Biochemist: The target is a flagellar motor switch protein FliG C-terminal domain-containing protein from Candidatus Levybacteria, possibly just one domain: MKHKHFYSHLIQSTDITLEIAELDIQKQERVNLLSLFEVNIHASVVSAVLDELSPEDKKIFLKHLSEGNHKKLWQHLNQKIKNANRKIENTIKRVKKELLEDIQEAKKLKKKSKSF

The starting antibody Fv is: VH: QVQLVQSGAEVKKPGSSVKVSCKASGGSIFRLPVSWVRQAPGQGLEWMGWILLIAGKINYAQKFQGRVIITADESSNTAYMELNSLKSEDTAVYYCAKEEDNPNRPRDIFKTLILDIWGQGTMVTVSS VL: DIVLTQTPLSLPVSLGDQASISCRSSQSLLSFFGSNSLHWYLQKPGQSPKLLIYKASNRASGVPDRFSGSGSGTDFTLKISRVEAEDLGVYFCSQDANGFKLTFGAGTKLELK

Structure prediction before any mutation:
């Protein structure tokens, strides 16, 4: 089966999924949080790639992205971006860390509110 | 300063279709949702859907599901809304709207649909 | 679907009056992260809507400080401390708390007595 995103092999989403599953929230809010996480990661990765590319190469990347041709997309990235895999992986790690921190802070605030 | 400029007014017969364009200048439609909102004469605002190009995502209001097609073209910086099987009740002003791309606003890309910037509106009249 | 109920539907005022507009949601708009996905717009006659307040209480750029928003969960209020002629028009609340879908209240017309 094809992966949903060209970077799917670089994501370890288990920790985010577990954190969201453990929240005392309604099903729809849980679905919303998972969707927000996915979209934030995707937007951040695409932005990081575009920041490394020339105007002409941005157009080529966006074309491959829209066609879902992950093989051609990675061939292009590896030609145009030094250490593309590592840069994308680092972007994913940074965004995951930020989102996990936001979730943990919200959990602390909810515990404090219940104690009153 | 981002501006949204929409295509001109249209007069349509029942059963036909209309496609409204929304061209952005001074900023990109790529990174933030572009919404379509309509307003029938003397009535309130009714959200139709949005497109988020960077995520490849489209979301429609249930009322319009199956009749509305929202698209966008990054290269022309233009969003489109097509409404099919027009009825007289579809007579309205159609707006495109989006959030301003503000680098000082917190990283909250998809938690809110804040509509800072509105097009001028496109009157679509459906009459027999 | 989340329903927003605005009251009053019409609010006659004199210039200089304080005005208060209510928006009630059928479901809580308070997110897990502590923000309310409730926004306020003003539509002046013949114009496109203009954002006034986002996330219940944050004024949009260029909005005078006589406008303030308050509330959390299901009950929200927009206040205008001293109504000016440029404030006349229709006020809409909106929400996007559920599934990236947006709904509007029916509107409140602020008009001269």
């Amino acid at each position: 089966m094809k992966h949903k995103h060209f970077y799917s092999h670089l994501i370890q989403s288990t920790d985010i999924t577990l954190e969201i599953a453990e929240l005392d929230i309604q099903k729809q809010e849980r679905v919303n949080l998972l969707s927000l996480f996915e979209v934030n990661i995707h937007a951040s990765v695409v932005s990081a790639v575009l920041d490394e590319l020339s105007p002409e190469d941005k157009k080529i990347f966006l074309k491959h992205l829209s066609e879902g041709n992950h093989k051609k997309l990675w061939q292009h990235l590896n030609q145009k971006i030094k250490n593309a895999n590592r840069k994308i992986e680092n972007t994913i790690k940074r965004v995951k860390k930020e989102l996990l921190e936001d979730i943990q802070e919200a959990k602390k605030l909810k515990k404090k509110s219940k104690s009153f | 300063q981002v501006q949204l400029v929409q295509s001109g007014a249209e007069v349509k017969k029942p059963g036909s279709s209309v496609k409204v364009s929304c061209k952005a200048s001074g900023g990109s439609i790529f990174r933030l949702p572009v919404s379509w909102v309509r307003q029938a004469p003397g009535q309130g605002l009714e959200w139709m859907g949005w497109i988020l190009l960077i995520a490849g995502k489209i979301n429609y209001a249930q009322k319009f599901q199956g009749r509305v097609i929202i698209t966008a073209d990054e290269s022309s910086n233009t969003a489109y809304m097509e409404l099919n099987s027009l009825k007289s009740e579809d007579t309205a002003v159609y707006y495109c709207a989006k959030e301003e791309d503000n680098p000082n606003r917190p990283r909250d890309i998809f938690k809110t649909l804040i509509l800072d910037i509105w097009g001028q509106g496109t009157m679509v009249t459906v009459s027999s | 679907d989340i329903v927003l109920t605005q009251t009053p539907l019409s609010l006659p005022v004199s210039l200089g009056d304080q005005a208060s507009i209510s928006c009630r949601s059928s479901q809580s708009l308070l997110s897990f992260f502590g923000s309310n996905s409730l926004h306020w717009y003003l539509q002046k006659p013949g114009q496109s809507p203009k954002l006034l307040i986002y996330k219940a209480s944050n004024r949009a750029s260029g909005v005078p400080d006589r406008f303030s928003g308050s509330g959390s969960g299901t009950d929200f209020t927009l206040k205008i401390s001293r109504v000016e002629a440029e404030d006349l028009g229709v006020y809409f609340c909106s929400q996007d708390a559920n599934g990236f879908k947006l709904t509007f209240g029916a509107g409140t017309k602020l008009e001269l007595k």

How does it sit?

Structural biologist: Every structure and outcome here is computed, with no experimental check. Numbering is sequential along each chain, and residues without VH or VL are the target's. VH covers the helix from Val39 to Leu50, while VH Arg107 pairs with Glu98. In CDR-L1, VL Phe32 and Phe33 occupy a hydrophobic patch around Leu33 and Ile103.

Biochemist: VL Gly99 in CDR-L3 grazes Asn32. Is binding predicted to improve with G99N?

Structural biologist: No, it is about the same. Asparagine hydrogen-bonds to Ser35 and makes a backbone hydrogen bond with Asn32, perhaps merely replacing bonds to water. The start remains our baseline.

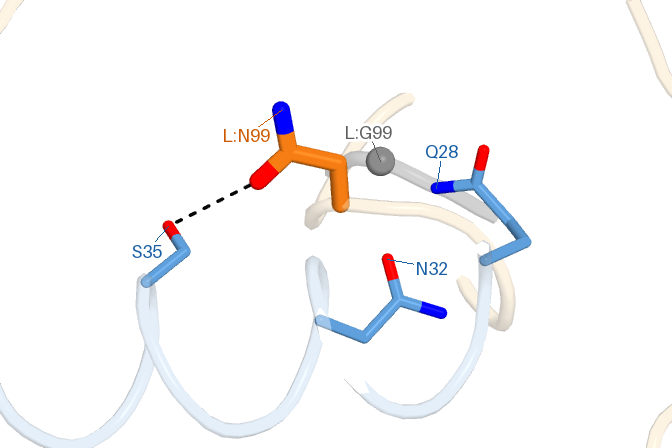
VL G99N near Gln28, Asn32 and Ser35, with the old side chain gray, the new orange and target residues blue. Here and below, any dashes link polar atoms that lie close in one sampled model; the discussion ignores those that don't recur across predictions.

Biochemist: VH Ile54 rests on Ala43 and Val46, VH Ile109 brushes Asn40 and Ala43, and VL Phe100 covers Ser35 and Leu36. Would VH I54T and I109H with VL F100Y strengthen modelled binding?

Structural biologist: No, it would stay about level, so none is kept. Threonine retains the old contacts, histidine reaches Asn40, Glu98 and Leu99, and tyrosine hydrogen-bonds to Ser35. Gains and losses could be cancelling.

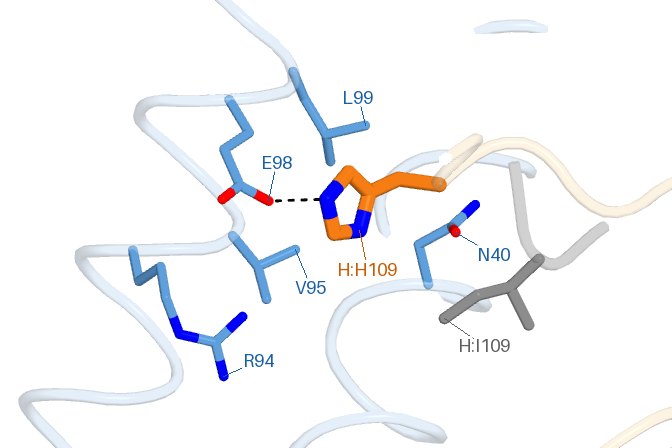
VH I109H near Asn40, Glu98 and Leu99, with the old binder overlaid on the new pose.

Biochemist: VH Phe110 in CDR-H3 leans on Val39. How does F110I compare with the baseline?

Structural biologist: It probably matches its predicted binding and is set aside. A backbone hydrogen bond with Asn40 may offset the lost Val39 contact.

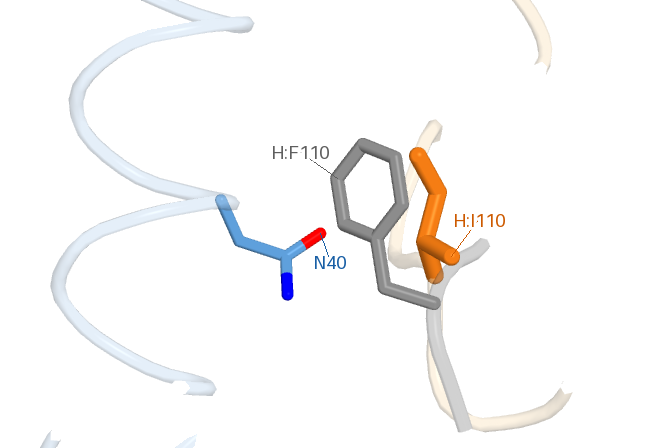
VH F110I beside Asn40, with the old binder overlaid.

Biochemist: VL Phe32 touches Leu23, Ile25, Ile103, Ala106, Lys107 and Lys110, with a backbone hydrogen bond to Glu29. Plainly, does F32M help or harm?

Structural biologist: It harms predicted binding. Methionine gains Leu33 but loses Ile103, both lysines and the Glu29 bond. Its flexible chain may settle less well here.

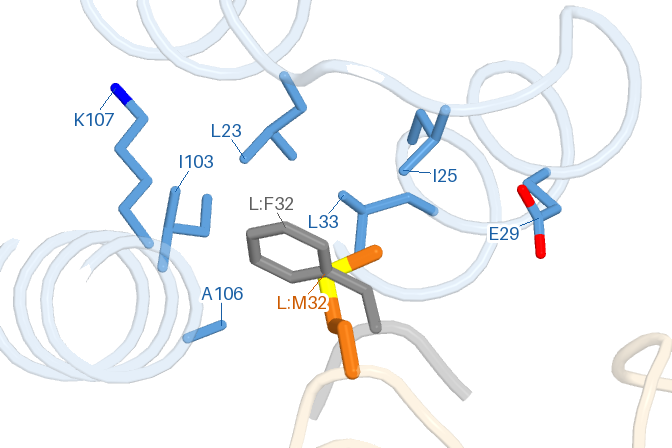
VL F32M among Leu23, Ile25, Leu33 and Ala106.

Biochemist: VH Arg31 in CDR-H1 hydrogen-bonds to Ser47. Is the R31T mutant expected to bind better?

Structural biologist: No, worse. Threonine makes no lasting contact, probably being too short, and it offers no positive charge to nearby Asp51.

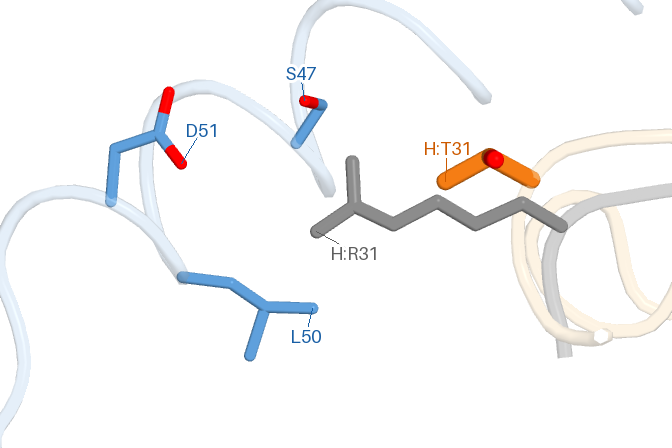
VH R31T near Ser47, Leu50 and Asp51.

Biochemist: VH Ile109 only skims Asn40 and Ala43. With I109T, would predicted binding get stronger?

Structural biologist: No, it would hardly move. Threonine still skims Asn40, so there was apparently little to lose. The baseline stands.

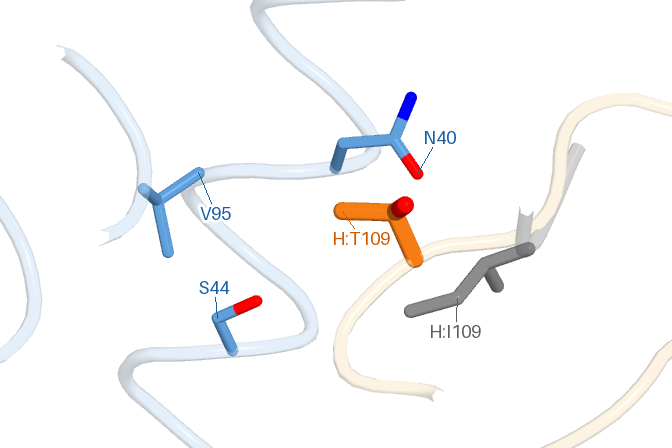
VH I109T near Asn40, Ser44 and Val95, with the old binder overlaid.

Biochemist: VH Phe110 meets Val39, VL Phe32 fills its patch, and VL Asn98 grazes Gln28 and Asn32. How do you rate VH F110S with VL F32Y and N98Q?

Structural biologist: Probably level with the baseline in predicted binding, so they are dropped. Serine just brushes Leu36, tyrosine preserves much of the ring's packing, and glutamine makes a backbone hydrogen bond with Asn32. Their effects cannot be separated.

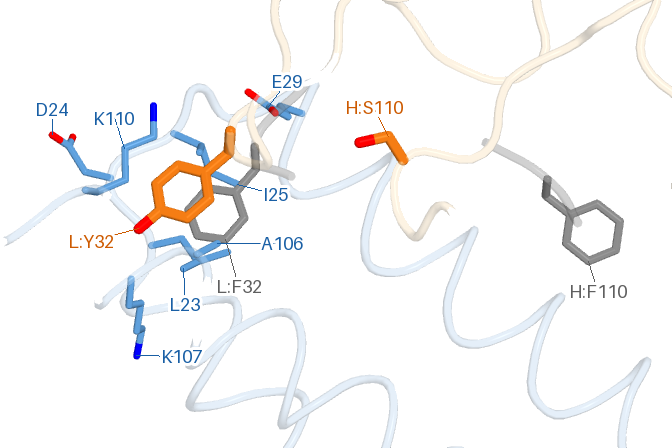
VL F32Y and VH F110S, with Leu23, Ile25, Glu29, Ala106 and Lys110.

Biochemist: VL Phe33 lies against Leu33, Asp102 and Ile103. Is F33L a help or a harm?

Structural biologist: A harm, by prediction. Leucine keeps only Asp102, and VL Phe32 loses Ile25. The larger ring likely spans the patch and supports its neighbor.

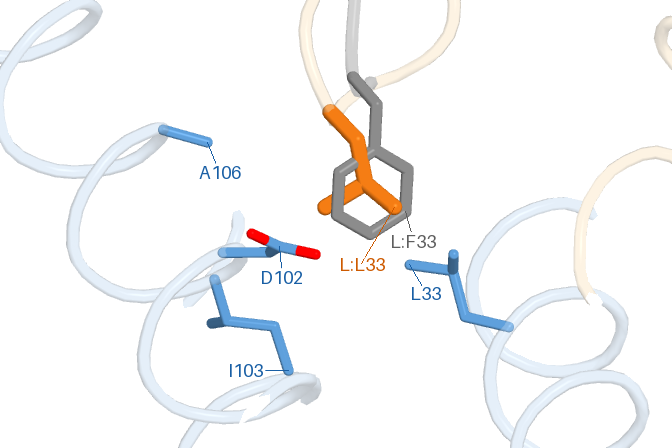
VL F33L near Leu33, Asp102, Ile103 and Ala106.

Biochemist: VH Asp108 in CDR-H3 has no stable target contact. Does D108L give better computed binding?

Structural biologist: Yes, better, and it becomes the baseline. Leucine only grazes Asn40 and Ser44, while the VL contacts reshuffle, so packing hardly explains it. Removing a negative charge near Glu98 may be what helps.

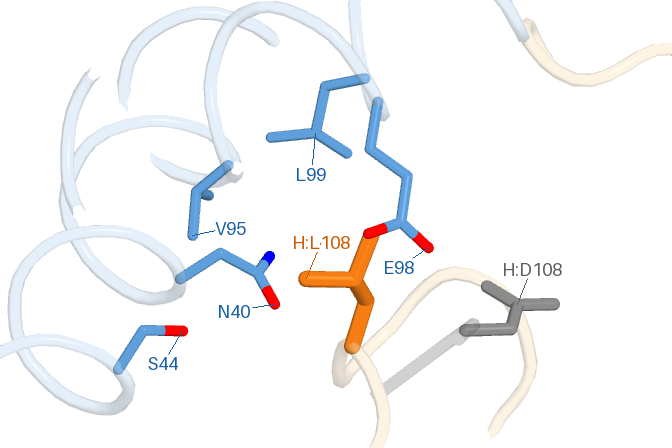
VH D108L near Asn40, Ser44 and Glu98, with the old binder overlaid.

Biochemist: VH Phe110 still rests on Val39. If the binder carried F110P, would it be expected to bind more tightly?

Structural biologist: No, it would weaken greatly. Proline holds no contact, and VL Phe33 loses Ile103. Since isoleucine and serine were tolerated in earlier mutants, I suspect proline's rigid backbone distorts the loop.

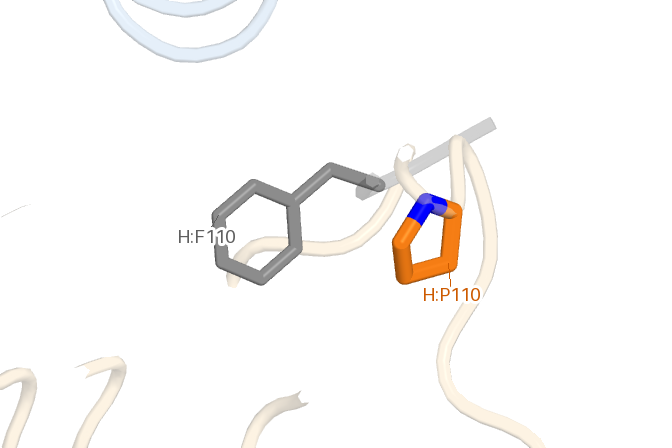
VH F110P, with no target residue close enough to draw.

Biochemist: VH Arg31 now bonds to Ser47 and Asp51, VH Phe110 touches Val39, and VL Phe100 meets Asn32 and Ser35. Evaluate VH R31Y and F110M with VL F100I.

Structural biologist: The mutant probably underperforms the baseline in modelled binding. Tyrosine merely brushes Ser47 and Leu50, methionine makes a backbone hydrogen bond with Asn40, and isoleucine keeps only Asn32. Losing the Asp51 salt bridge is plausibly costly, though no mutation is isolated.

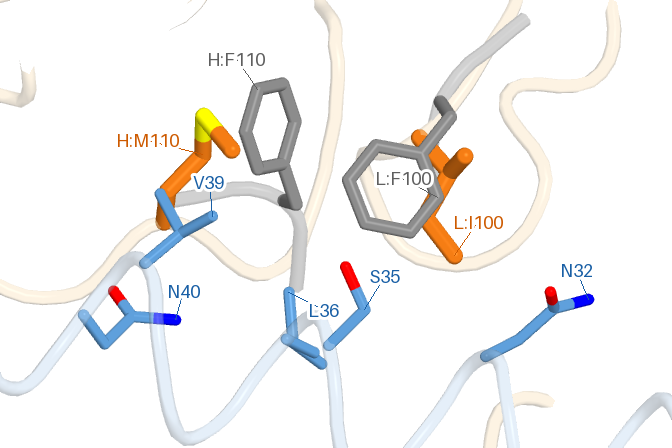
VH F110M and VL F100I near Asn32, Ser35, Leu36, Val39 and Asn40.

Biochemist: VH Leu52 in CDR-H2 has slight contact with Val39. Does L52A help or hurt?

Structural biologist: It hurts predicted binding. Alanine loses that contact, and others shift in both chains. Leucine may brace the surrounding loops, which its own contact would not reveal.

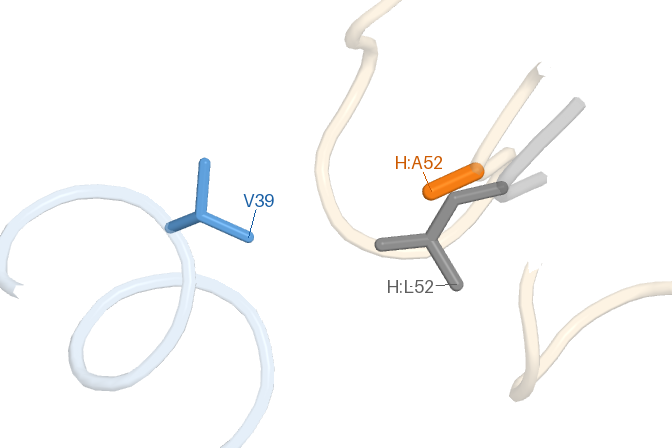
VH L52A near Val39.

Biochemist: VH Ile54 sits against Ala43, Val46 and Ser47. Is modelled binding better with I54H?

Structural biologist: Yes, and this is the new baseline. Histidine keeps those contacts, reaches Leu50 and hydrogen-bonds to Ser47, as VH Phe30 and Arg31 give up those roles. A ring that both packs and bonds seems suited to this partly polar helix face.

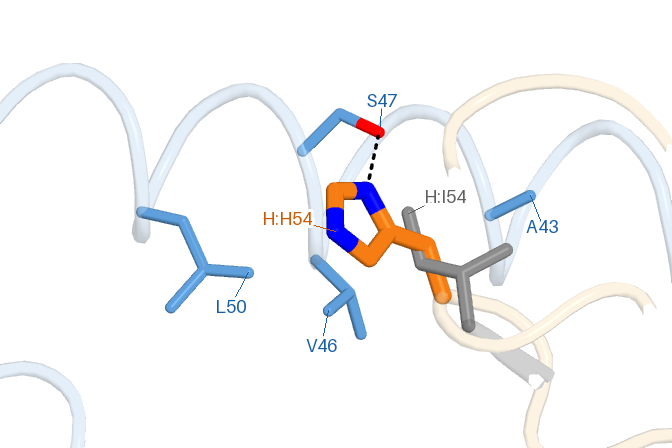
VH I54H against Ala43, Val46, Ser47 and Leu50.

Biochemist: VH Arg31 contacts Ser47, VH Leu52 contacts Ala43, and VL Gly34 grazes Leu109. Would VH R31A and L52R with VL G34P raise predicted affinity?

Structural biologist: No, it would fall sharply. Alanine skims Ala43 and Ser47, arginine hydrogen-bonds to Asn40, and proline meets Ala106. The pose shifts, and VH Lys111 and VL Phe33 lose Asp102. Any of these mutations could be responsible.

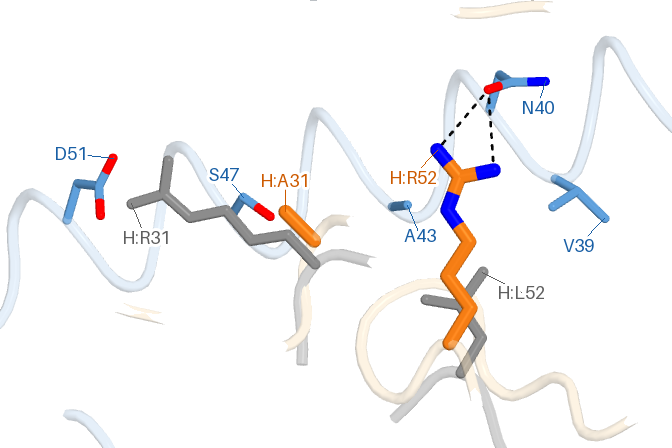
VH R31A and L52R near Val39, Asn40, Ala43, Ser47 and Asp51.

Biochemist: VL Phe32 currently touches Leu23, Ile25, Leu33, Ile103 and Ala106. How does F32L measure up?

Structural biologist: It probably equals the baseline's predicted binding and is not adopted. Leucine retains only Ile25 and Leu33. The contacts don't explain why it is tolerated when methionine was not, though the baselines differ.

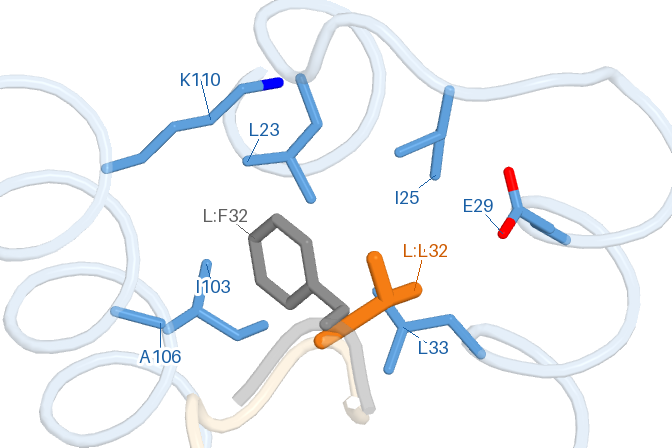
VL F32L near Leu23, Ile25, Leu33, Ile103 and Ala106.

Biochemist: VH Lys57 touches Val39, VH Pro106 has no persistent contact, and VH Leu108 brushes Asn40, Ser44, Arg94 and Glu98. Do K57R, P106R and L108F together help or harm?

Structural biologist: They help predicted binding and are carried forward. VH Arg57 stays on Val39, VH Arg106 grazes Arg94 and Glu98, and VH Phe108 skims Asn40. VH Lys111 also nestles against Asp102. Positive charge near Glu98 might contribute, but no single mutation can take the credit.

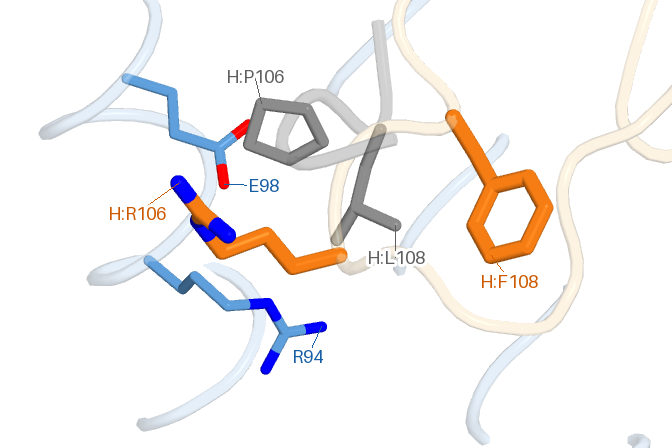
VH L108F and P106R near Arg94 and Glu98.

Biochemist: Which design is best overall?

Structural biologist: That one, carrying VH I54H, K57R, P106R and D108F. Its interface is confidently modelled, and it is predicted to bind far better than the start: VH: QVQLVQSGAEVKKPGSSVKVSCKASGGSIFRLPVSWVRQAPGQGLEWMGWILLHAGRINYAQKFQGRVIITADESSNTAYMELNSLKSEDTAVYYCAKEEDNPNRRRFIFKTLILDIWGQGTMVTVSS VL: DIVLTQTPLSLPVSLGDQASISCRSSQSLLSFFGSNSLHWYLQKPGQSPKLLIYKASNRASGVPDRFSGSGSGTDFTLKISRVEAEDLGVYFCSQDANGFKLTFGAGTKLELK

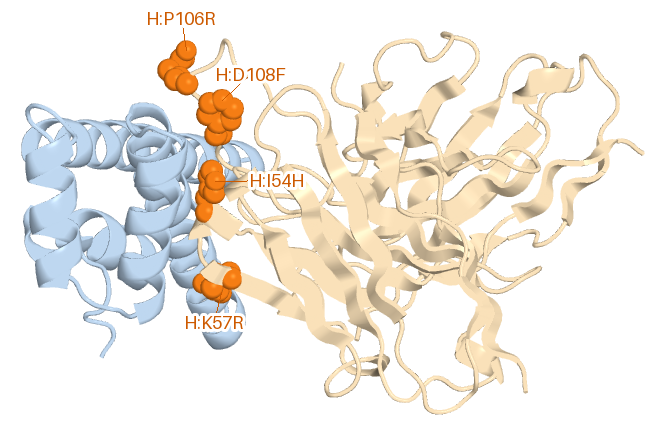
The final complex, target pale blue and binder pale orange, with side chains changed from the start as orange spheres.

Biochemist: So what does this target want?

Structural biologist: The predictions favor hydrophobic cover for the patch around Leu33 and Ile103, with a ring at VL 33 and phenylalanine or possibly leucine at VL 32. Along the helix from Val39 to Asp51, they favor histidine at VH 54 to pack and bond with Ser47, arginine at VH 31 for Asp51, and leucine retained at VH 52. In CDR-H3, they favor an uncharged, hydrophobic residue at VH 108, while VH Lys111 pairs with Asp102 and VH 109 and 110 allow some variety. They disfavor proline at VH 110, aspartate at VH 108, methionine at VL 32, and shrinking VH Arg31, VH Leu52 or VL Phe33. Extra hydrogen bonds to Asn32 and Ser35 bring no evident predicted gain.